# Mutating a nanobody against ClpS

The target was the ATP-dependent Clp protease adapter protein ClpS from Corynebacterium efficiens.

Target sequence: MCSSPSAPTAEPDVEMDVHTVSSENLPWLCIVWDDPVNLMSYVTYVFQTVLGYSRKRANELMMQVHTEGKAVVSSGEKDKVEGDVKKLHVAGLWATMQQAG

Starting nanobody, numbered sequentially along the chain: EVQLVESGGGLVQAGGSLRLFCAASGFISSNDVNSWLRQAPGKRREWVALIVSGGIIHYADSVKDRFTISRDNAKNTVSLQMNSLKPEDTAIYFCARQRVTRGSTVGGGYDYWGQGTQVTVSS

Co-folded model of the target and the binder:
């Protein structure tokens, strides 16, 4: 499989790029998605208290969620990011995780 | 729908520095994962560095402390400053973007690639 990104006839999830990259240590990303049920000020508060951001930084991330529909709010090894996702779920936010690469 | 164009490659002596640029056009998201990868002769393509909005930055161990990735949101440009270059850094360097999507399987790969720029480090 030497050709560049010709696409794929990948299995049912055909959007996925299955070309191999040396990626064993690529970090995981925690993503928070916009949810109209939660007030903007509450989202800022959760980013401060759950993820440890300053108010300024938490507000910037909240604004990104609001304006872009999502924000990457943490990263690192899989176990760390899984923990962050669980804490965000407990706080009532919509969060997912995805490996970079 | 997204086009990525690398620039800044060239020939440099060992110990030197070079700065690569990746300009993006088309529909782009500030939440995309922006990556540099490289492919040396006879080797598989390997990841070098990534940056995501919000200041999240990671490097491969082989380039840590020598390379710096940065982003200019106003110009939709990602750059890679490469210092203390070694012959082993000789490769074609690619920029790539990966969408962050709600429905993706984990490990979704790169959605868009540039055509690459050659970096040659002479001893």
């Amino acid at each position: 499989m030497c050709s560049s990104p010709s696409a794929p006839t990948a299995e049912p999830d055909v959007e996925m790029d299955v070309h191999t990259v040396s990626s064993e240590n690529l970090p995981w990303l925690c993503i928070v998605w916009d949810d109209p049920v939660n007030l903007m000020s509450y989202v800022t508060y959760v980013f401060q208290t759950v993820l440890g951001y300053s108010r300024k930084r938490a507000n910037e991330l909240m604004m990104q969620v609001h304006t872009e529909g999502k924000a990457v709010v943490s990263s690192g090894e899989k176990d760390k990011v899984e923990g962050d996702v669980k804490k965000l779920h407990v706080a009532g936010l919509w969060a997912t995780m995805q490996q970079a690469g | 729908e997204v086009q990525l164009v690398e620039s800044g490659g060239g020939l440099v002596q060992a110990g030197g520095s070079l700065r690569l640029f990746c300009a993006a056009s088309g529909f782009i998201s500030s939440n995309d994962v922006n990556s540099w990868l490289r492919q040396a002769p006879g080797k598989r393509r390997e990841w070098v560095a990534l940056i995501v909005s919000g200041g999240i930055i990671h490097y491969a161990d082989s380039v840590k402390d020598r390379f710096t990735i940065s982003r200019d949101n106003a110009k939709n440009t990602v750059s890679l400053q490469m210092n203390s270059l070694k012959p082993e850094d000789t490769a074609i360097y690619f920029c790539a973007r990966q969408r962050v999507t709600r429905g993706s399987t984990v490990g979704g790969g790169y959605d868009y690639w540039g055509q690459g720029t050659q970096v040659t480090v002479s001893s």

All structures and binding outcomes here are predictions drawn from a modelled interface, not measurements.

## S30N

S30, in the nanobody's CDR1 loop, only grazed the target's helical residues Q64 and E68. With asparagine in its place, predicted binding was essentially unchanged, and the starting design remained the running best. N30 lay against target E68 and hydrogen-bonded to it, but such a bond may do little more than replace one with water.

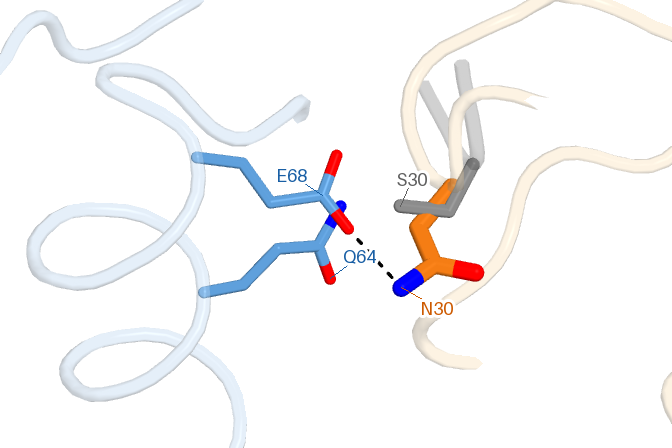
S30N beside target Q64 and E68, with the old side chain in gray, the new one in orange and target residues in blue. Dashes in these pictures mark polar contacts in a single prediction; the text goes by what most predictions agree on, which may be fewer bonds.

## V100D+D111R

This mutant changed two CDR3 residues: V100, which rested on target I31, W33 and K70, and D111, which had no consistent partner on ClpS. The pair was computed to be unfavorable and was dropped. The complex could not be modelled reliably. Burying a charge against nonpolar side chains is a plausible cost, though neither mutation was tested alone.

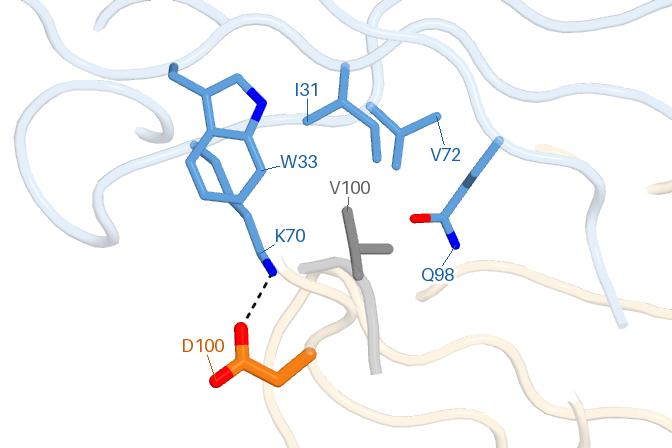
V100D with target I31, W33, K70, V72 and Q98.

## G108Y

G108 in CDR3 made only glancing contact with target G101. Tyrosine here was expected to reduce affinity, so glycine stayed. No dependable binding arrangement emerged, but the loop may need glycine's small size or backbone freedom.

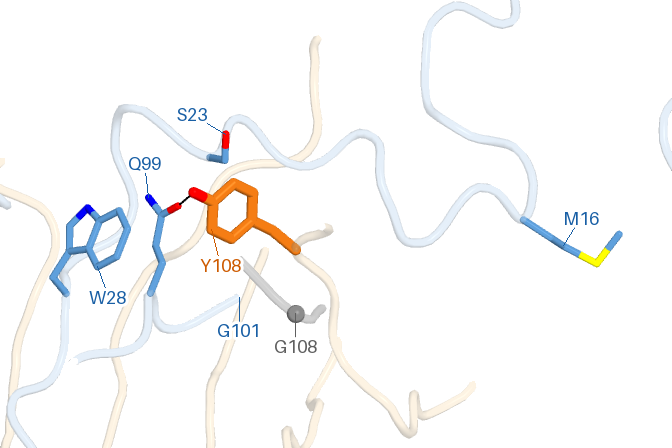
G108Y with target M16, S23, W28, Q99 and G101.

## L50F

In CDR2, L50 leaned on the target loop residue P27. Swapping it for phenylalanine left predicted binding about the same, and leucine was retained. The ring kept the contact with target P27 and also reached L29 and A100, while binder G109 lost its backbone hydrogen bond to target G101. The gain and loss may have cancelled.

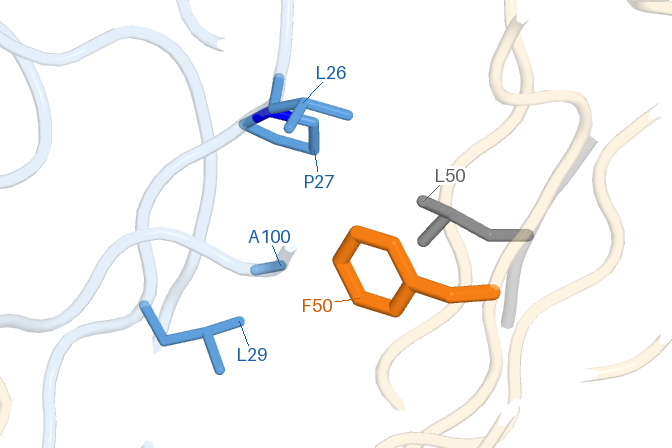
L50F with target L26, P27, L29 and A100.

## T105P

T105, a CDR3 residue with no lasting target contact, became proline. The mutation was computed to be neutral and was not kept. A backbone hydrogen bond appeared between P105 and target Q99, apparently adding little overall.

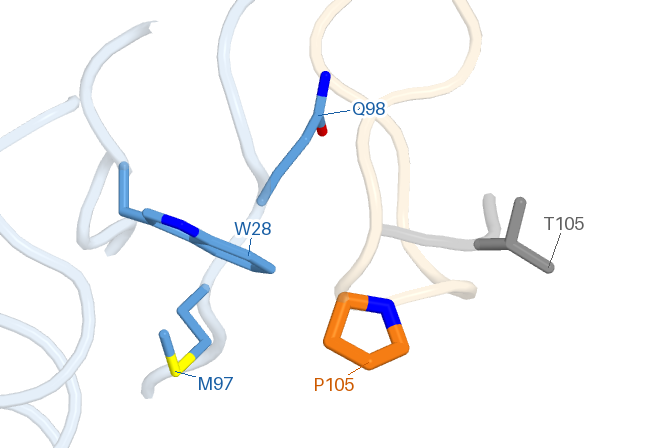
T105P near target W28, M97 and Q98, with the old binder overlaid on the new pose.

## S29G

S29 in CDR1 brushed target E68 and K70. Trimming it to glycine was expected neither to help nor to hurt, and serine stayed. G29 had no steady contact with ClpS, suggesting that the serine contributed little in this design.

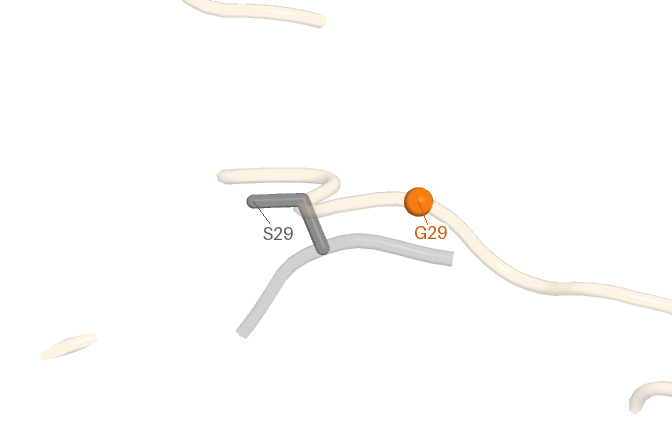
S29G, with the old binder overlaid on the new pose and no target residue near enough to draw.

## V52F

V52 in CDR2 sat against V72 on a target strand. Enlarging it to phenylalanine reduced predicted binding, and the mutant was set aside. Its placement on ClpS was too uncertain to read contacts from. An aromatic ring may simply be too large for the space that valine occupied.

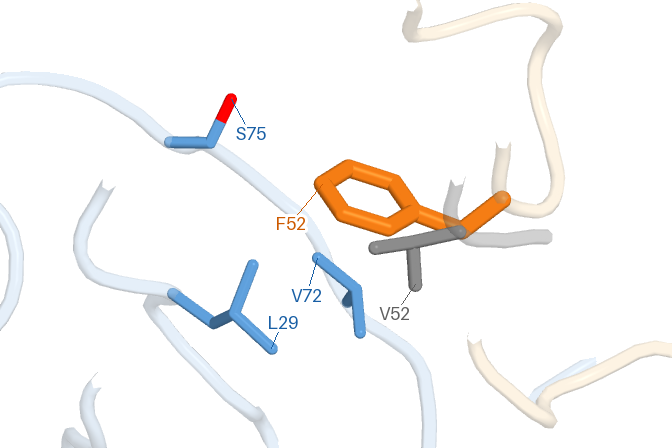
V52F with target L29, V72 and S75.

## V52F+G108L

Here phenylalanine replaced binder V52, the neighbor of target V72, while leucine replaced binder G108, which skimmed target G101. Together they were expected to hurt binding, leaving the starting design as the running best. Again there was no trustworthy model of the complex. V52F had been unfavorable alone, so this mutant said little about G108L.

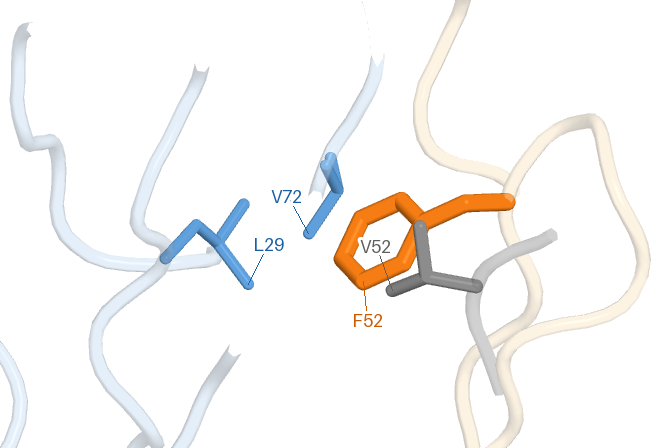
V52F in the double mutant, with target L29 and V72.

## I56M+V100I

I56 in CDR2 lay on target V72 and S74, and V100 in CDR3 on target I31, W33 and K70. With methionine and isoleucine in their respective places, the modelled interface improved greatly, and this mutant became the running best.

M56 kept its predecessor's partners and added target V73, while I100 met the same residues as valine had. Elsewhere, binder Q98 lost a hydrogen bond to the target Q99 backbone and its contact with target A100, and binder R99 lost a backbone hydrogen bond to target Q98. Fuller nonpolar packing against the target's strands probably outweighed those losses, although the credit cannot be divided between the mutations.

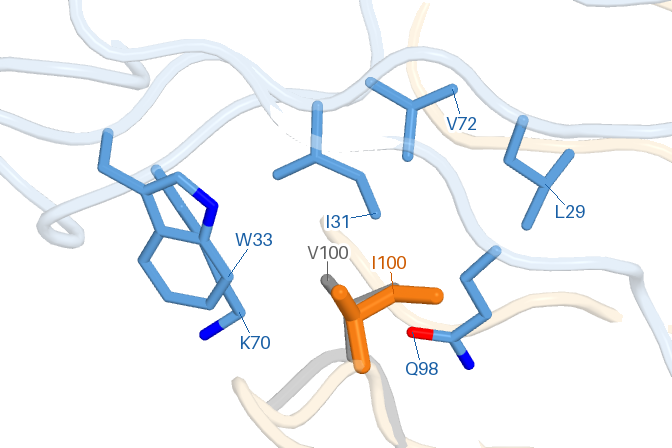
V100I among target L29, I31, W33, K70, V72 and Q98, with the old binder overlaid on the new pose.

## G108L

On the new running best, G108 in CDR3 still lightly touched target G101. Leucine, now introduced alone, was computed to be unfavorable and was discarded. L108 found no stable partner on ClpS, so the contacts offer little explanation. As with tyrosine, a large side chain may have disturbed a loop shape that glycine allows.

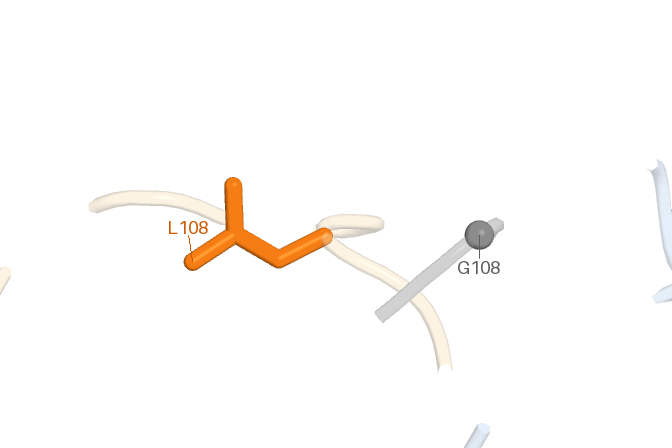
G108L, with the old binder overlaid on the new pose and no target residue within drawing range.

## S104R

S104 in CDR3 had no regular contact with the target. Predicted binding was about the same with arginine, which was not carried forward. R104 just reached target M97, and binder Q98 regained its contact with target A100. Position 104 probably lay too far out to matter much.

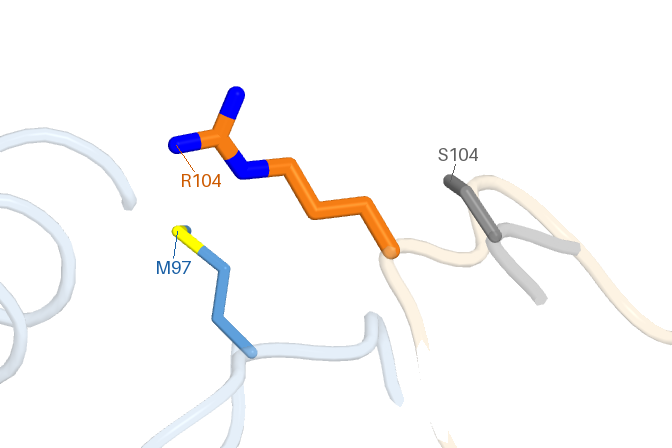
S104R near target M97, with the old binder overlaid on the new pose.

## R102M

R102 in CDR3 rested against two target tryptophans, W33 and W94. Replacing it with methionine was expected to enhance affinity, and R102M joined I56M+V100I in the running best.

M102 contacted the same two rings, and binder S53 gained a hydrogen bond to target Q64. Arginine can pair well with tryptophan, but its charge is costly to shield from water. Methionine's flexible, sulfur-containing side chain likely covered the aromatic surface without that penalty.

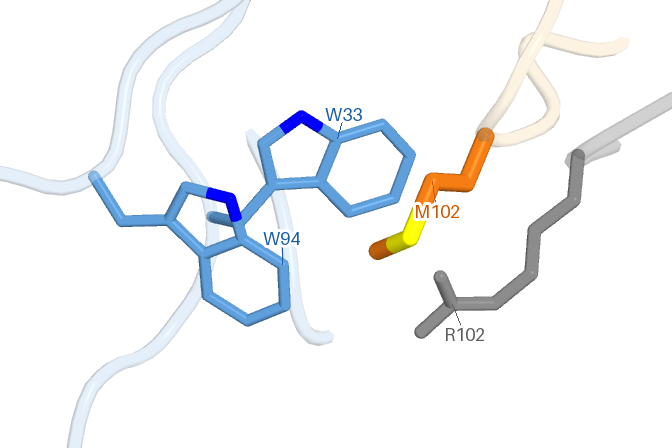
R102M with target W33 and W94.

## V52N

V52 in CDR2, still seated on target V72, was changed to the similarly sized but polar asparagine. The modelled interface deteriorated sharply, so valine was kept. N52 hardly reached target V72, binder S53 lost its hydrogen bond to target Q64, and framework residue R45 came away from target V18. Taken with V52F, this suggests that the site needs a side chain that is both small and nonpolar.

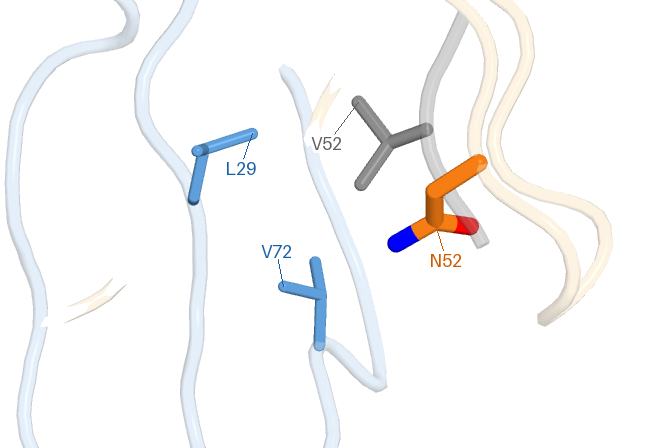
V52N with target L29 and V72.

## I100Q

I100 in CDR3 nestled against target I31, W33 and K70. Glutamine greatly reduced predicted binding and was not adopted.

Q100 still touched target I31 and K70 and formed a hydrogen bond to target Q98, but it lost W33. Binder N31 picked up target A71, while binder R45 lost its packing against target V18. The new hydrogen bond probably could not repay the cost of putting an amide on a largely nonpolar patch.

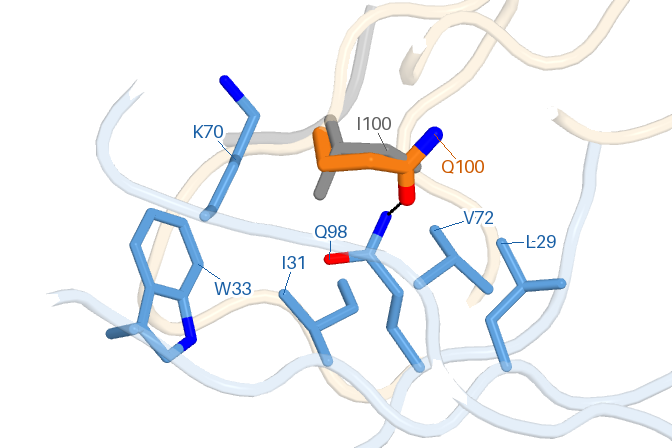
I100Q among target L29, I31, W33, K70, V72 and Q98.

## V106T

V106 in CDR3 made marginal contact with target Q99. Threonine, similar in shape but polar, was computed to make little difference, and the running best stood. T106 grazed target Q98 and Q99. Binder R45 lost both its packing and its hydrogen bond with target V18, hinting that this framework contact was dispensable.

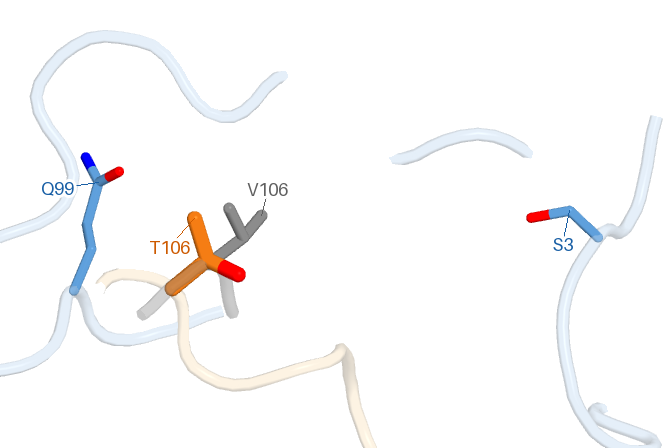
V106T with target S3 and Q99.

## I100F

This mutant put phenylalanine where binder I100 met target I31, W33 and K70. It was computed to be strongly unfavorable, and isoleucine remained.

F100 touched target L29, I31, K70 and Q98, and its backbone hydrogen-bonded to K70. Like glutamine, however, it lost target W33. Nonpolar character alone therefore seems insufficient: a compact, branched side chain may fit this patch in a way that a flat ring cannot.

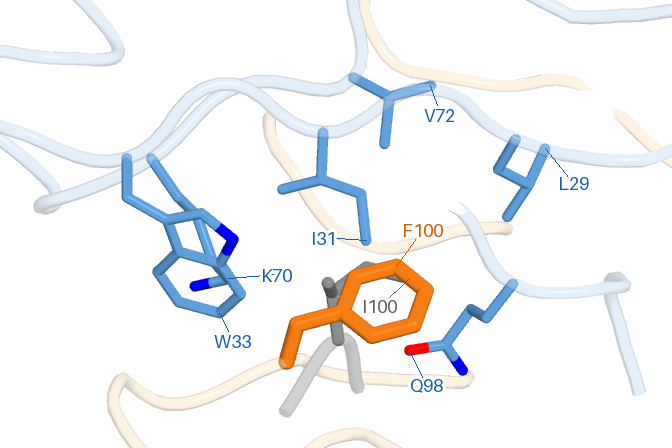
I100F among target L29, I31, W33, K70, V72 and Q98.

## G55D

G55 in CDR2 sat just within reach of R57 on a target helix. Aspartate improved predicted binding, and the mutation was added to the running best.

D55 formed a salt bridge with target R57, which also gained a hydrogen bond to the backbone of binder S53. Binder N31 settled against target A71, while framework residues L37 and R45 let go of target V21 and V18, respectively. Pairing opposite charges is the likeliest source of the gain.

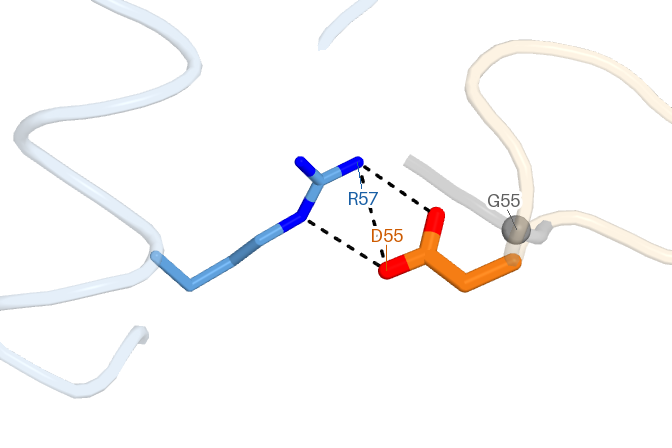
G55D with target R57.

## H58M

H58 in CDR2 lay against target P27 and S75 and hydrogen-bonded to S75. Methionine was expected to hurt binding badly, and histidine was retained.

M58 held on to target P27 alone. In CDR1, S29 lost its hydrogen bond to target E68, and N31 lost its contacts with target A71 and the V72 backbone. Binder D55 also ended up near the like charge of target E60. Regained contacts, from binder L37 to target V21 and binder Q98 to target Q99, did not compensate. Histidine's bond to S75 may help position the wider interface, a job that methionine is poorly suited to.

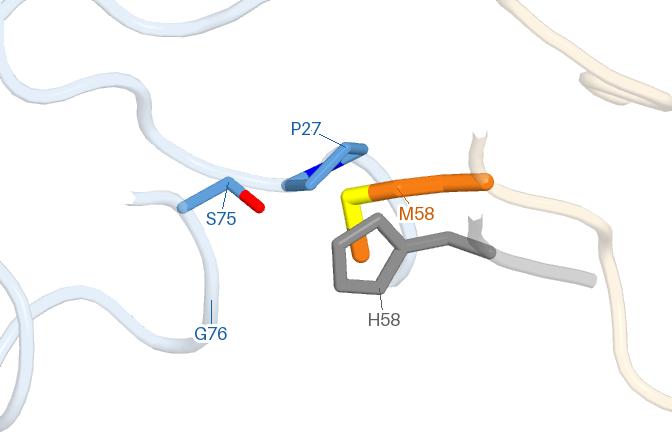
H58M with target P27, S75 and G76.

## The overall best design

The best design was G55D+I56M+V100I+R102M. Its predicted binding was greatly improved over the start, and its interface was modelled with confidence.

Final sequence: EVQLVESGGGLVQAGGSLRLFCAASGFISSNDVNSWLRQAPGKRREWVALIVSGDMIHYADSVKDRFTISRDNAKNTVSLQMNSLKPEDTAIYFCARQRITMGSTVGGGYDYWGQGTQVTVSS

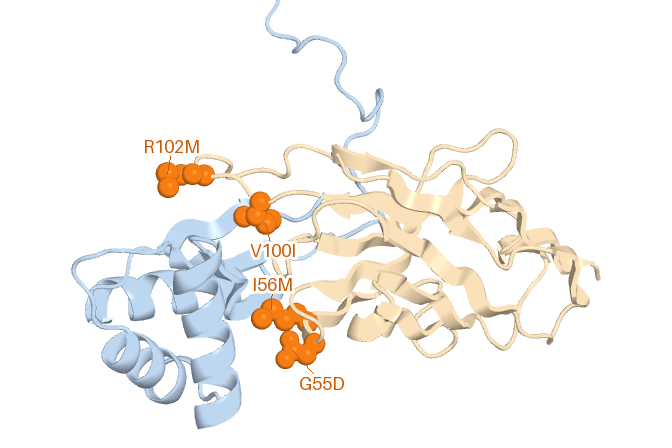
The final complex, with ClpS in pale blue, the nanobody in pale orange and the side chains that differ from the start as orange spheres.

## What ClpS wants from a binder

The predictions favor nonpolar side chains of well-matched size over the target's strands. In CDR2, that means a small valine at 52 against target V72 and a methionine at 56 along target V72, V73 and S74. In CDR3, it means a branched isoleucine at 100 against target I31 and K70, and an uncharged methionine at 102 on target W33 and W94. The benefit of M56 and I100 over the starting residues was seen only as a pair.

Around this core, the models favor specific polar partners: an aspartate at binder position 55 for target R57, and a histidine at 58 that both touches target P27 and hydrogen-bonds to S75. In the final model, binder S29, S30 and N31 also hydrogen-bonded to target E68, N31 engaged the target backbone at K70 and V72, and binder W47 and L50 covered the loop around target P27.

The predictions argue against aromatic or polar replacements at binder positions 52 and 100, bulky residues in place of G108, and giving up the hydrogen bond at H58. Extra contacts alone were a poor guide: those added at binder positions 30, 50 and 105 left predicted binding about where it was.